Q: What surface does this 77-residue minibinder cover on its target, a DUF3795 domain-containing protein from unclassified Theionarchaea?

The target: MKNTYHLLGRCGIYCGTDCEVYKAAHSDDIIVRQETAKALEHELGIEIDPSRLYCEGCQGPEEQMWFECRLCLIRRCGKRQGVTICIECEYYPCQVLQCWLSESQSAPQNIQEIKRIGLDEWIKKKVKRKHRNK

The starting binder: MRLRLLDEDDEELLRELFEFFFALMEELLDMLEERRKNGPKGDDSDLIEDLIELYRDFERLVLRFFFDFEDRRDRRR

The two are predicted to dock like this:
Amino acid sequence: MKNTYHLLGRCGIYCGTDCEVYKAAHSDDIIVRQETAKALEHELGIEIDPSRLYCEGCQGPEEQMWFECRLCLIRRCGKRQGVTICIECEYYPCQVLQCWLSESQSAPQNIQEIKRIGLDEWIKKKVKRKHRNK
Amino acid sequence: MRLRLLDEDDEELLRELFEFFFALMEELLDMLEERRKNGPKGDDSDLIEDLIELYRDFERLVLRFFFDFEDRRDRRR
Repeated sequence: MKNTYHLLGRCGIYCGTDCEVYKAAHSDDIIVRQETAKALEHELGIEIDPSRLYCEGCQGPEEQMWFECRLCLIRRCGKRQGVTICIECEYYPCQVLQCWLSESQSAPQNIQEIKRIGLDEWIKKKVKRKHRNK
Repeated sequence: MRLRLLDEDDEELLRELFEFFFALMEELLDMLEERRKNGPKGDDSDLIEDLIELYRDFERLVLRFFFDFEDRRDRRR
């Protein structure tokens, strides 16, 4: 891995467990890719080729991100602020993040656990669970 | 509205539109970064909500055109 935090969204999601595009792009199961592409096609109103699903993480290289994520407000703000996760920002808590947290199923829970056990320990647990639950 | 076929002038116009909307989204991001410094209960709360909504509107517009444009180009290749 090139960056310890490349699968961590600055908003508090973890790409390996919480992002359907990332999971499909790295799945050995062609049905997962096909179902994900179909769901995206439904959401976006255009045909999505399952073989072209790609993403290397919310803190990976931007040219390797799914295009929706390149436009993400939280990711772009956090990058400009130079933070690994929004809870590190000097303006935390802010309304922009709070709006996202009210809409996400996983990010608030992840942030709560990160505060409890620390970011690096939390990442270690996610990597271990990812290998076991694949 | 669907485009039946894109020519070089249409592609250049779409690229210019994408660049224009990206620039507007950058300005919105600048405004949001400045305004959110006061926390969730600042005097700018309604403005921040409006700016987030506007950013999302531009985001959705860019996404729809980008994926529709890429799909049409890929099928022709």

A: Its two helices cover a hydrophobic stretch of the target around Phe67, Leu71 and Leu73, bordered by Arg76 and Arg80. They also reach the target's Ile46 loop and the region from Tyr91 to Glu103. Every structure and outcome here is computed, with no laboratory measurement. Each trial mutates the template, the best binder so far.

Q: Trial 1 makes L29Y and I52L. Leu29 rests on the target's Arg76, Cys77 and Arg80, and Ile52 on its Val96 and Cys99. Would binding stay the same?

A: No, predicted binding falls sharply. No reliable pose emerges, so the cause is unclear, though tyrosine may crowd the leucine's site.

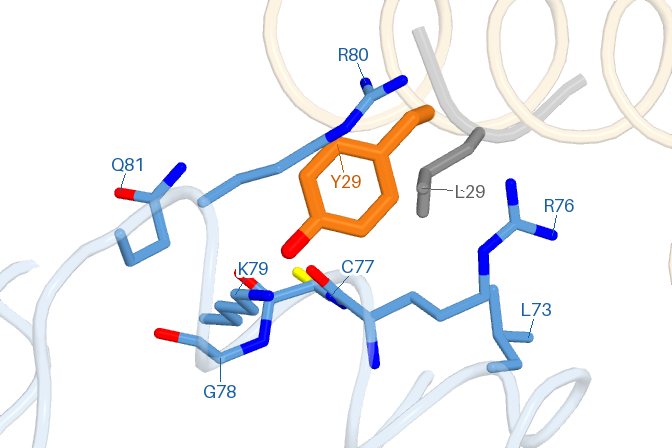
L29Y overlaid on the earlier pose near target Arg76, Cys77 and Arg80, with the old side chain gray, the new orange and target residues blue. Dashes in these pictures mark polar contacts in a single prediction; some don't hold up in repeat predictions, and the text doesn't count them.

Q: Trial 2 makes L32I and D71Q. Leu32 touches target Leu73, while Asp71 has no steady partner. Is complex formation favoured?

A: Favoured, in the prediction, and both mutations enter the template. Ile32 keeps the Leu73 contact, and Gln71 gains a backbone hydrogen bond with target Arg52. That bond may help, but neither mutation is tested alone.

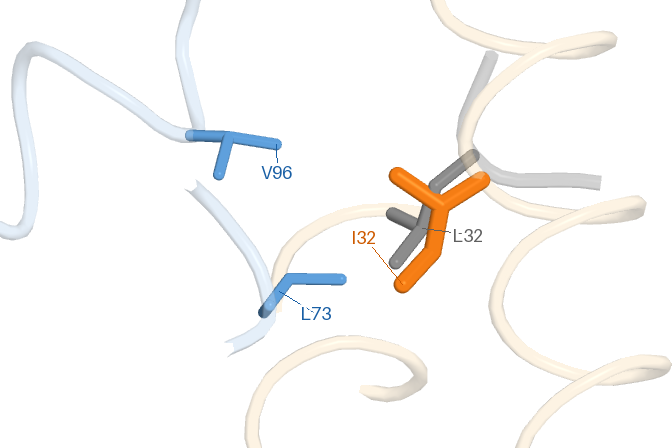
L32I beside target Leu73 and Val96.

Q: Trial 3 makes E26M, I48L and F67G. Glu26 pairs with the target's Arg76 and Arg80, Ile48 meets its Gln95, and binder Phe67 nestles among its Ile46, Ile48, Trp66 and Phe67. Is recognition compromised?

A: Yes, severely in the model, and the pose shifts. Leu48 still meets Gln95, and Met26 lies against target Cys77 and Arg80 without salt bridges. Gly67 hardly reaches the hydrophobic cluster. Losing both charge pairing and a large ring probably explains the decline.

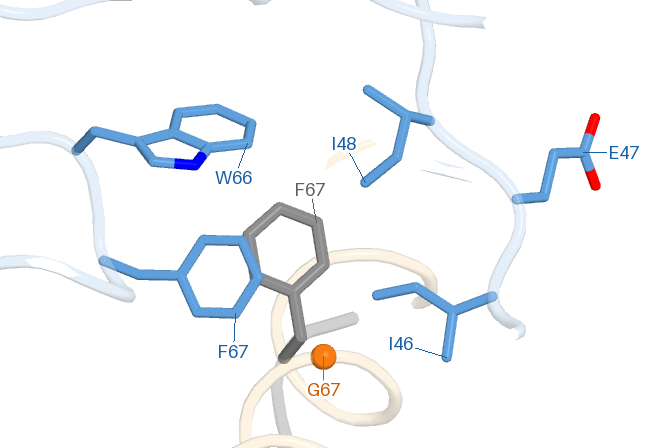
F67G by target Ile46, Ile48, Trp66 and Phe67.

Q: Trial 4 makes Y55Q and E70Y. Tyr55 lies against the target's Leu73 and hydrogen-bonds to its Arg76 and Leu71 backbone; Glu70 touches its Phe67. Should I expect a boost?

A: No, expect a steep decline. The binder moves, Tyr70 meets target Ile46, and Gln55 only grazes the Leu71 to Leu73 stretch. Glutamine can hydrogen-bond, but probably lacks the ring's reach and packing surface.

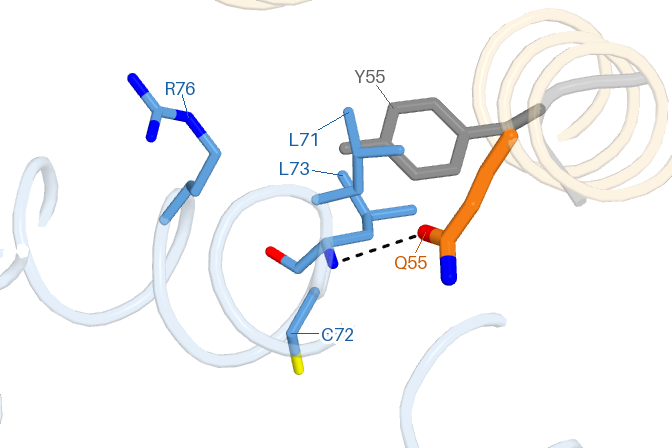
Y55Q near target Leu71, Leu73 and Arg76.

Q: Trial 5 makes I32V and V62A. Ile32 contacts the target's Leu73, and Val62 its Phe67 and Leu71. Are these tolerated without loss of affinity?

A: No, much predicted affinity is lost. Val32 has no steady contact, Ala62 scarcely reaches its partners, and the pose changes. The shorter side chains likely leave gaps over the hydrophobic stretch.

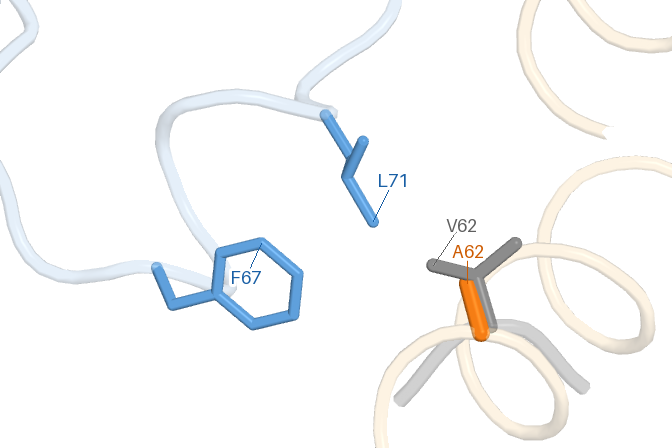
V62A facing target Phe67 and Leu71.

Q: Trial 6 makes F22D and I48L. Phe22 rests on the target's Leu71 and Arg76, and Ile48 on its Gln95. What should happen to binding strength?

A: Probably nothing: the prediction is about level, and the template stays. Leu48 keeps its contact, while Asp22 forms a salt bridge with Arg76. That may offset the lost ring packing and the lost hydrogen bond from binder Tyr55 to the same arginine.

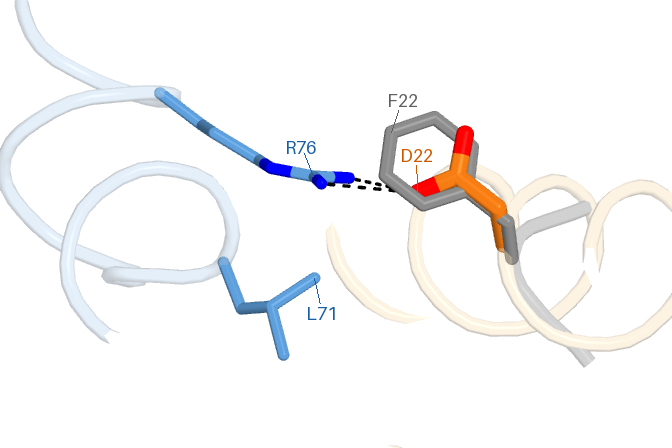
F22D beside target Leu71 and Arg76.

Q: Trial 7 makes K37D and Y55L. Lys37 leans on the target's Tyr91, and Tyr55 engages its Leu71, Leu73 and Arg76. With only these differences, would binding hold steady?

A: No, computed binding drops heavily. Asp37 hardly reaches Tyr91. Leu55 still touches Leu73 but has no hydroxyl for hydrogen bonding. Together with trial 4, this suggests that position 55 needs both packing and polar contacts, though each trial includes another mutation.

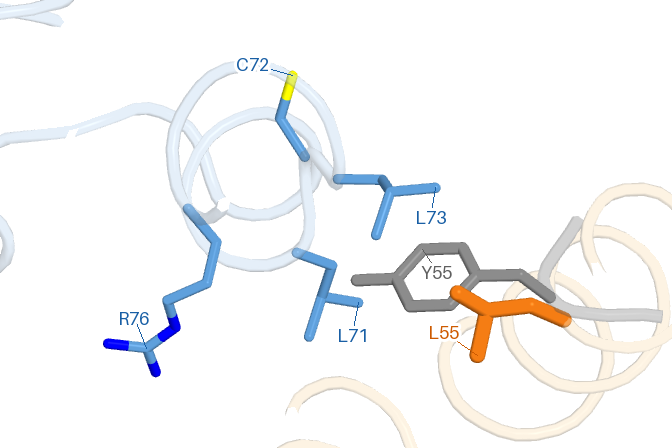
Y55L near target Leu71, Leu73 and Arg76.

Q: Trial 8 makes M25W and F67R. Met25 touches target Leu71, and binder Phe67 sits in the cluster around target Trp66. Is the complex favoured or disfavoured?

A: Strongly disfavoured in the model, which finds no dependable arrangement. Arginine would bring charge into a greasy site, and tryptophan may be too bulky.

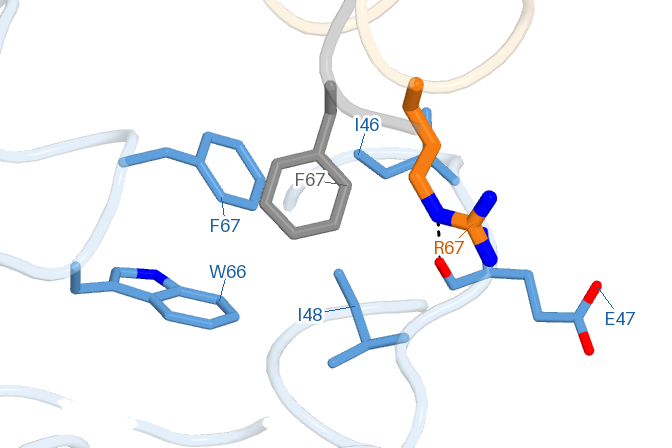
F67R by target Ile46, Ile48, Trp66 and Phe67.

Q: Trial 9 makes M25W and L29D. Met25 meets the target's Leu71, and Leu29 its Arg76, Cys77 and Arg80. Does recognition suffer?

A: Yes, predicted recognition is far poorer. Trp25 keeps the Leu71 contact and Asp29 pairs with both arginines, but binder Glu26 and Asp30 lose their bridges to Arg80. The new acid may just compete with its neighbours while giving up hydrophobic packing.

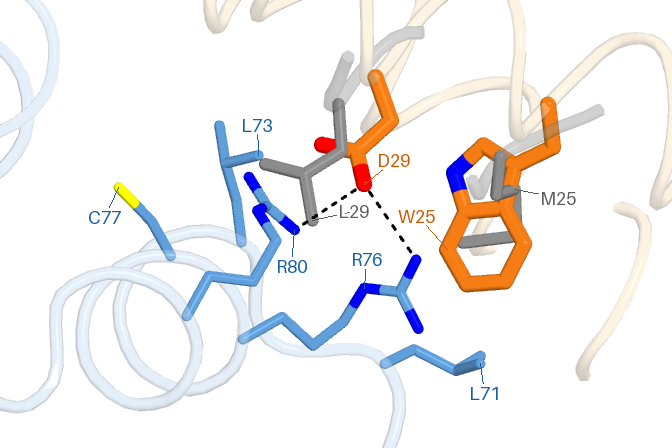
L29D and M25W near target Leu71, Arg76, Cys77 and Arg80.

Q: Trial 10 makes E33Y, S45Q and R75Y. Glu33 pairs with the target's Arg80, Ser45 hydrogen-bonds to its Gln95, and Arg75 bonds to its Arg52 backbone despite their like charges. Is a boost likely?

A: No, a large decline is expected. In a shifted pose, Tyr33 meets the target's Tyr91, Cys94 and Val96, Gln45 touches its Gln95, and Tyr75 its Tyr54. This packing apparently cannot replace the lost salt bridge and hydrogen bonds.

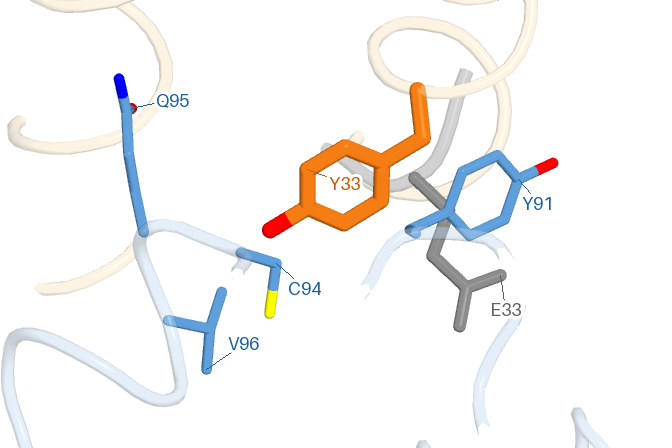
E33Y by target Tyr91, Cys94 and Val96, with the old binder overlaid on the new pose.

Q: Trial 11 makes E26K, L29Y and R56Q. Glu26 and Leu29 both contact the target's Arg76 and Arg80, and Arg56 pairs with its Glu103. Is affinity preserved?

A: No, predicted affinity collapses, with no trustworthy pose. Lys26 would face two positive charges, and Gln56 cannot form a salt bridge, so electrostatics may contribute.

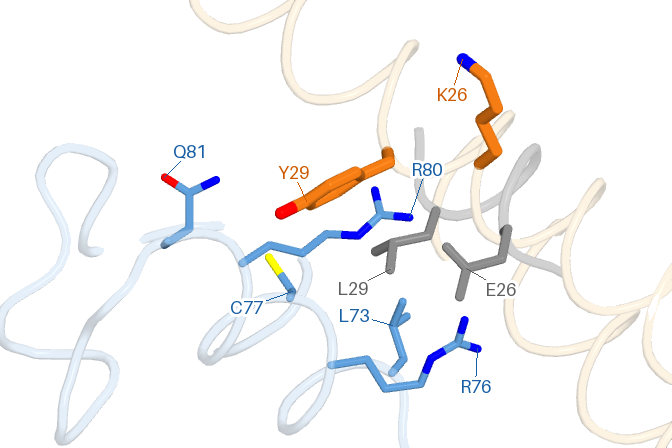
L29Y and E26K overlaid on the earlier pose near target Arg76, Cys77 and Arg80.

Q: Trial 12 makes E33R and S45D. Glu33 bridges to the target's Arg80, and Ser45 bonds to its Gln95. What effect would you expect on binding?

A: Probably a major weakening. The model cannot place the binder with confidence, but repulsion between Arg33 and Arg80 is a plausible cause.

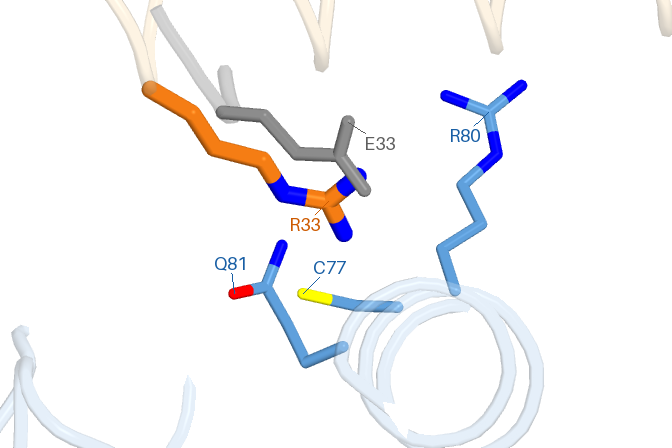
E33R overlaid on the earlier pose by target Cys77, Arg80 and Gln81.

Q: Trial 13 makes R36W and K37W. Both original residues lie against target Tyr91, and Arg36 also reaches target Cys94. Would binding be unchanged?

A: No, it is predicted to fall greatly, and the pose is uncertain. Adjacent rigid rings may not fit where flexible side chains did.

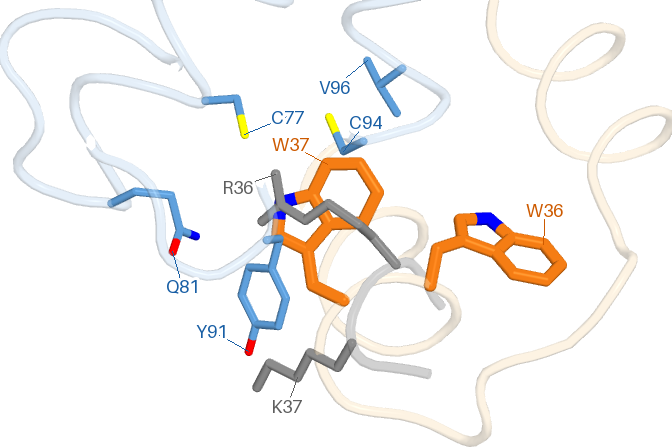
R36W and K37W near target Tyr91, Cys94 and Val96.

Q: Trial 14 makes I48E and F67M. Binder Ile48 touches the target's Gln95, and binder Phe67 its Ile46, Ile48, Trp66 and Phe67. Does this favour the complex?

A: No, it is heavily disfavoured in the prediction. Glu48 still touches Gln95, but binder Ser45 loses a hydrogen bond there. Met67 retains only Ile46, suggesting that hydrophobicity without the broad ring is insufficient.

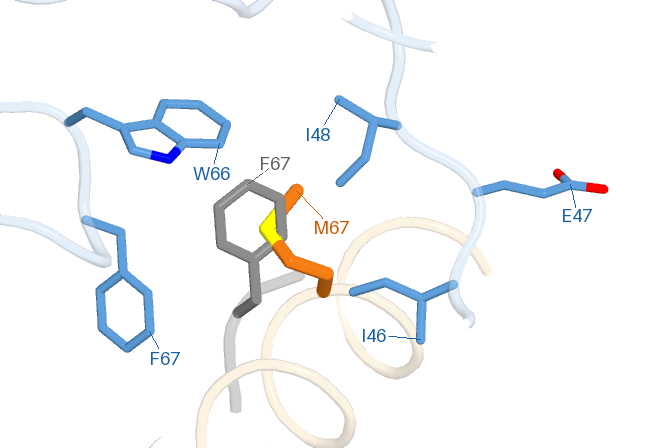
F67M by target Ile46, Ile48, Trp66 and Phe67.

Q: Trial 15 makes L28I, L63T and E70D. Leu28 has no steady partner, Leu63 touches the target's Phe67, Glu68 and Leu71, and Glu70 its Phe67. Is recognition compromised?

A: No, predicted recognition improves, and all three join the template. Ile28 still has no steady contact. Thr63 meets target Leu44 and Phe67, while Asp70 keeps Phe67 and adds a salt bridge with target Arg70. Binder Glu59 also gains a hydrogen bond to the target's Leu73 backbone. These polar links may explain the gain, but no single mutation can be credited.

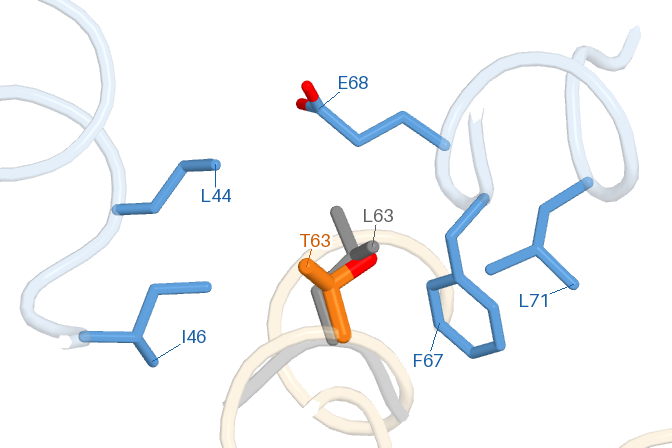
L63T among target Leu44, Phe67, Glu68 and Leu71.

Q: Trial 16 makes F21L, K41R and S45D. Phe21 and Lys41 lack steady contacts, while Ser45 hydrogen-bonds to target Gln95. Should binding rise?

A: No, expect a decline. The pose shifts, and Leu21 reaches target Leu71 as binder Phe22 and Met25 leave it. Arg41 finds no steady partner and Asp45 only brushes Gln95, so the lost hydrogen bonds may matter.

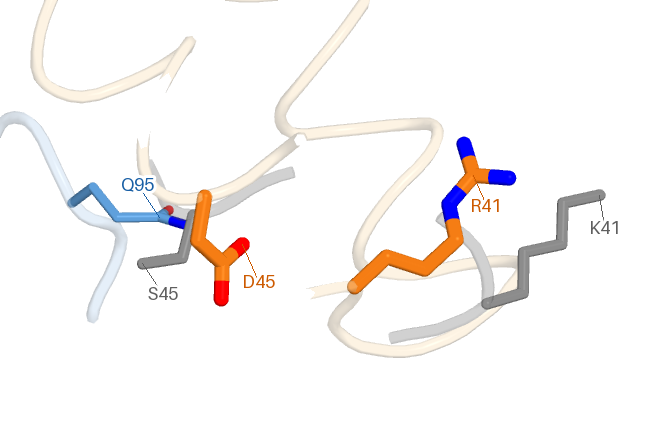
S45D and K41R, shown with target Gln95.

Q: Trial 17 makes L29Y, E59N and D68L. Leu29 lies on the target's Arg76, Cys77 and Arg80, Glu59 contacts its Leu71 and Leu73 backbone, and Asp68 grazes its Glu47. Are these tolerated?

A: No, modelled affinity drops. Tyr29 trades Arg76 for Leu73, Asn59 moves the hydrogen bond to the target's Glu68 backbone, and Leu68 skims target Ile46. Binder Arg56 also loses its bridge to target Glu103, which may contribute.

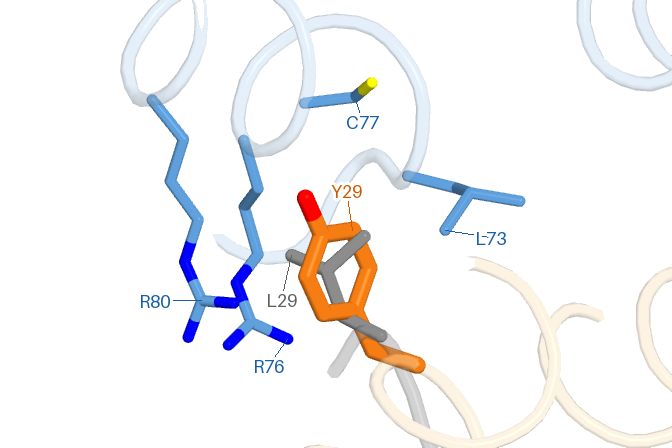
L29Y against target Leu73, Arg76, Cys77 and Arg80.

Q: Trial 18 makes L29Y, K41R and D44N. Leu29 contacts the target's Arg76, Cys77 and Arg80; Lys41 and Asp44 have no steady partners. What should this do to binding?

A: Probably weaken it greatly. Tyr29 again swaps Arg76 for Leu73, which binder Ile52 no longer touches. Arg41 stays unpaired and Asn44 hardly meets target Gln95, making tyrosine's bulk the likeliest cause, though it is never tested alone.

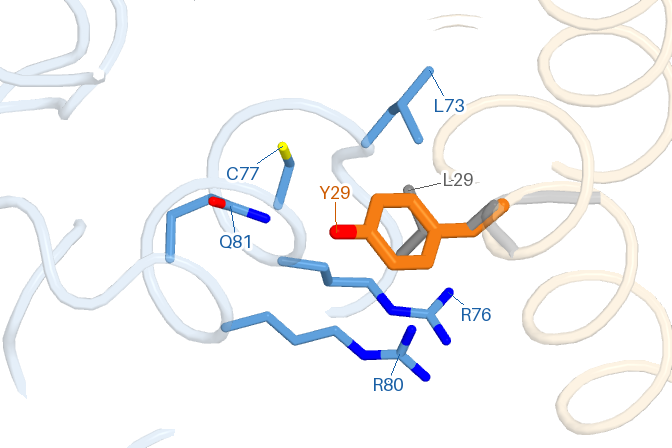
L29Y near target Leu73, Arg76, Arg80 and Gln81.

Q: Which design is best overall?

A: The template from trial 15, carrying L28I, L32I, L63T, E70D and D71Q. It is predicted to bind better than the start, with a confidently modelled interface.

Its sequence: MRLRLLDEDDEELLRELFEFFFALMEEILDMIEERRKNGPKGDDSDLIEDLIELYRDFERLVTRFFFDFDQRRDRRR

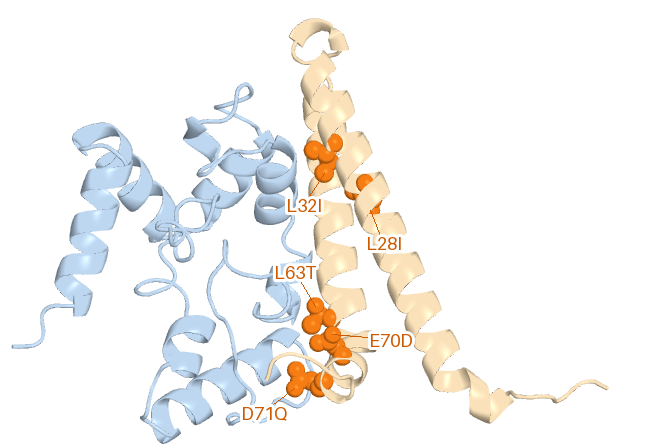
The final complex, with the target pale blue, the binder pale orange and side chains that differ from the start as orange spheres.

Q: What does this target want from a binder?

A: The predictions favour a close hydrophobic fit bordered by matching charges, although the mutations come in groups, so individual roles are inferred. Binder Phe67 suits the cluster around target Trp66. Met25, Ile32 and Val62 cover the target's hydrophobic stretch, Leu29 fits against its Cys77, and Tyr55 supplies both a ring and hydrogen bonds.

Acids at binder positions 26, 30 and 33 complement the target's Arg76 and Arg80 patch. Binder Arg56 pairs with target Glu103, Asp70 with target Arg70, and Ser45 hydrogen-bonds to target Gln95. Binder positions 22 and 48 appear more forgiving, accepting aspartate and leucine together.

The predictions argue against shrinking the hydrophobic contacts at binder positions 32 and 62, replacing its rings at 55 or 67, putting tyrosine or aspartate at 29, adding tryptophan at 25, 36 or 37, and facing the target's arginine patch with positive charges.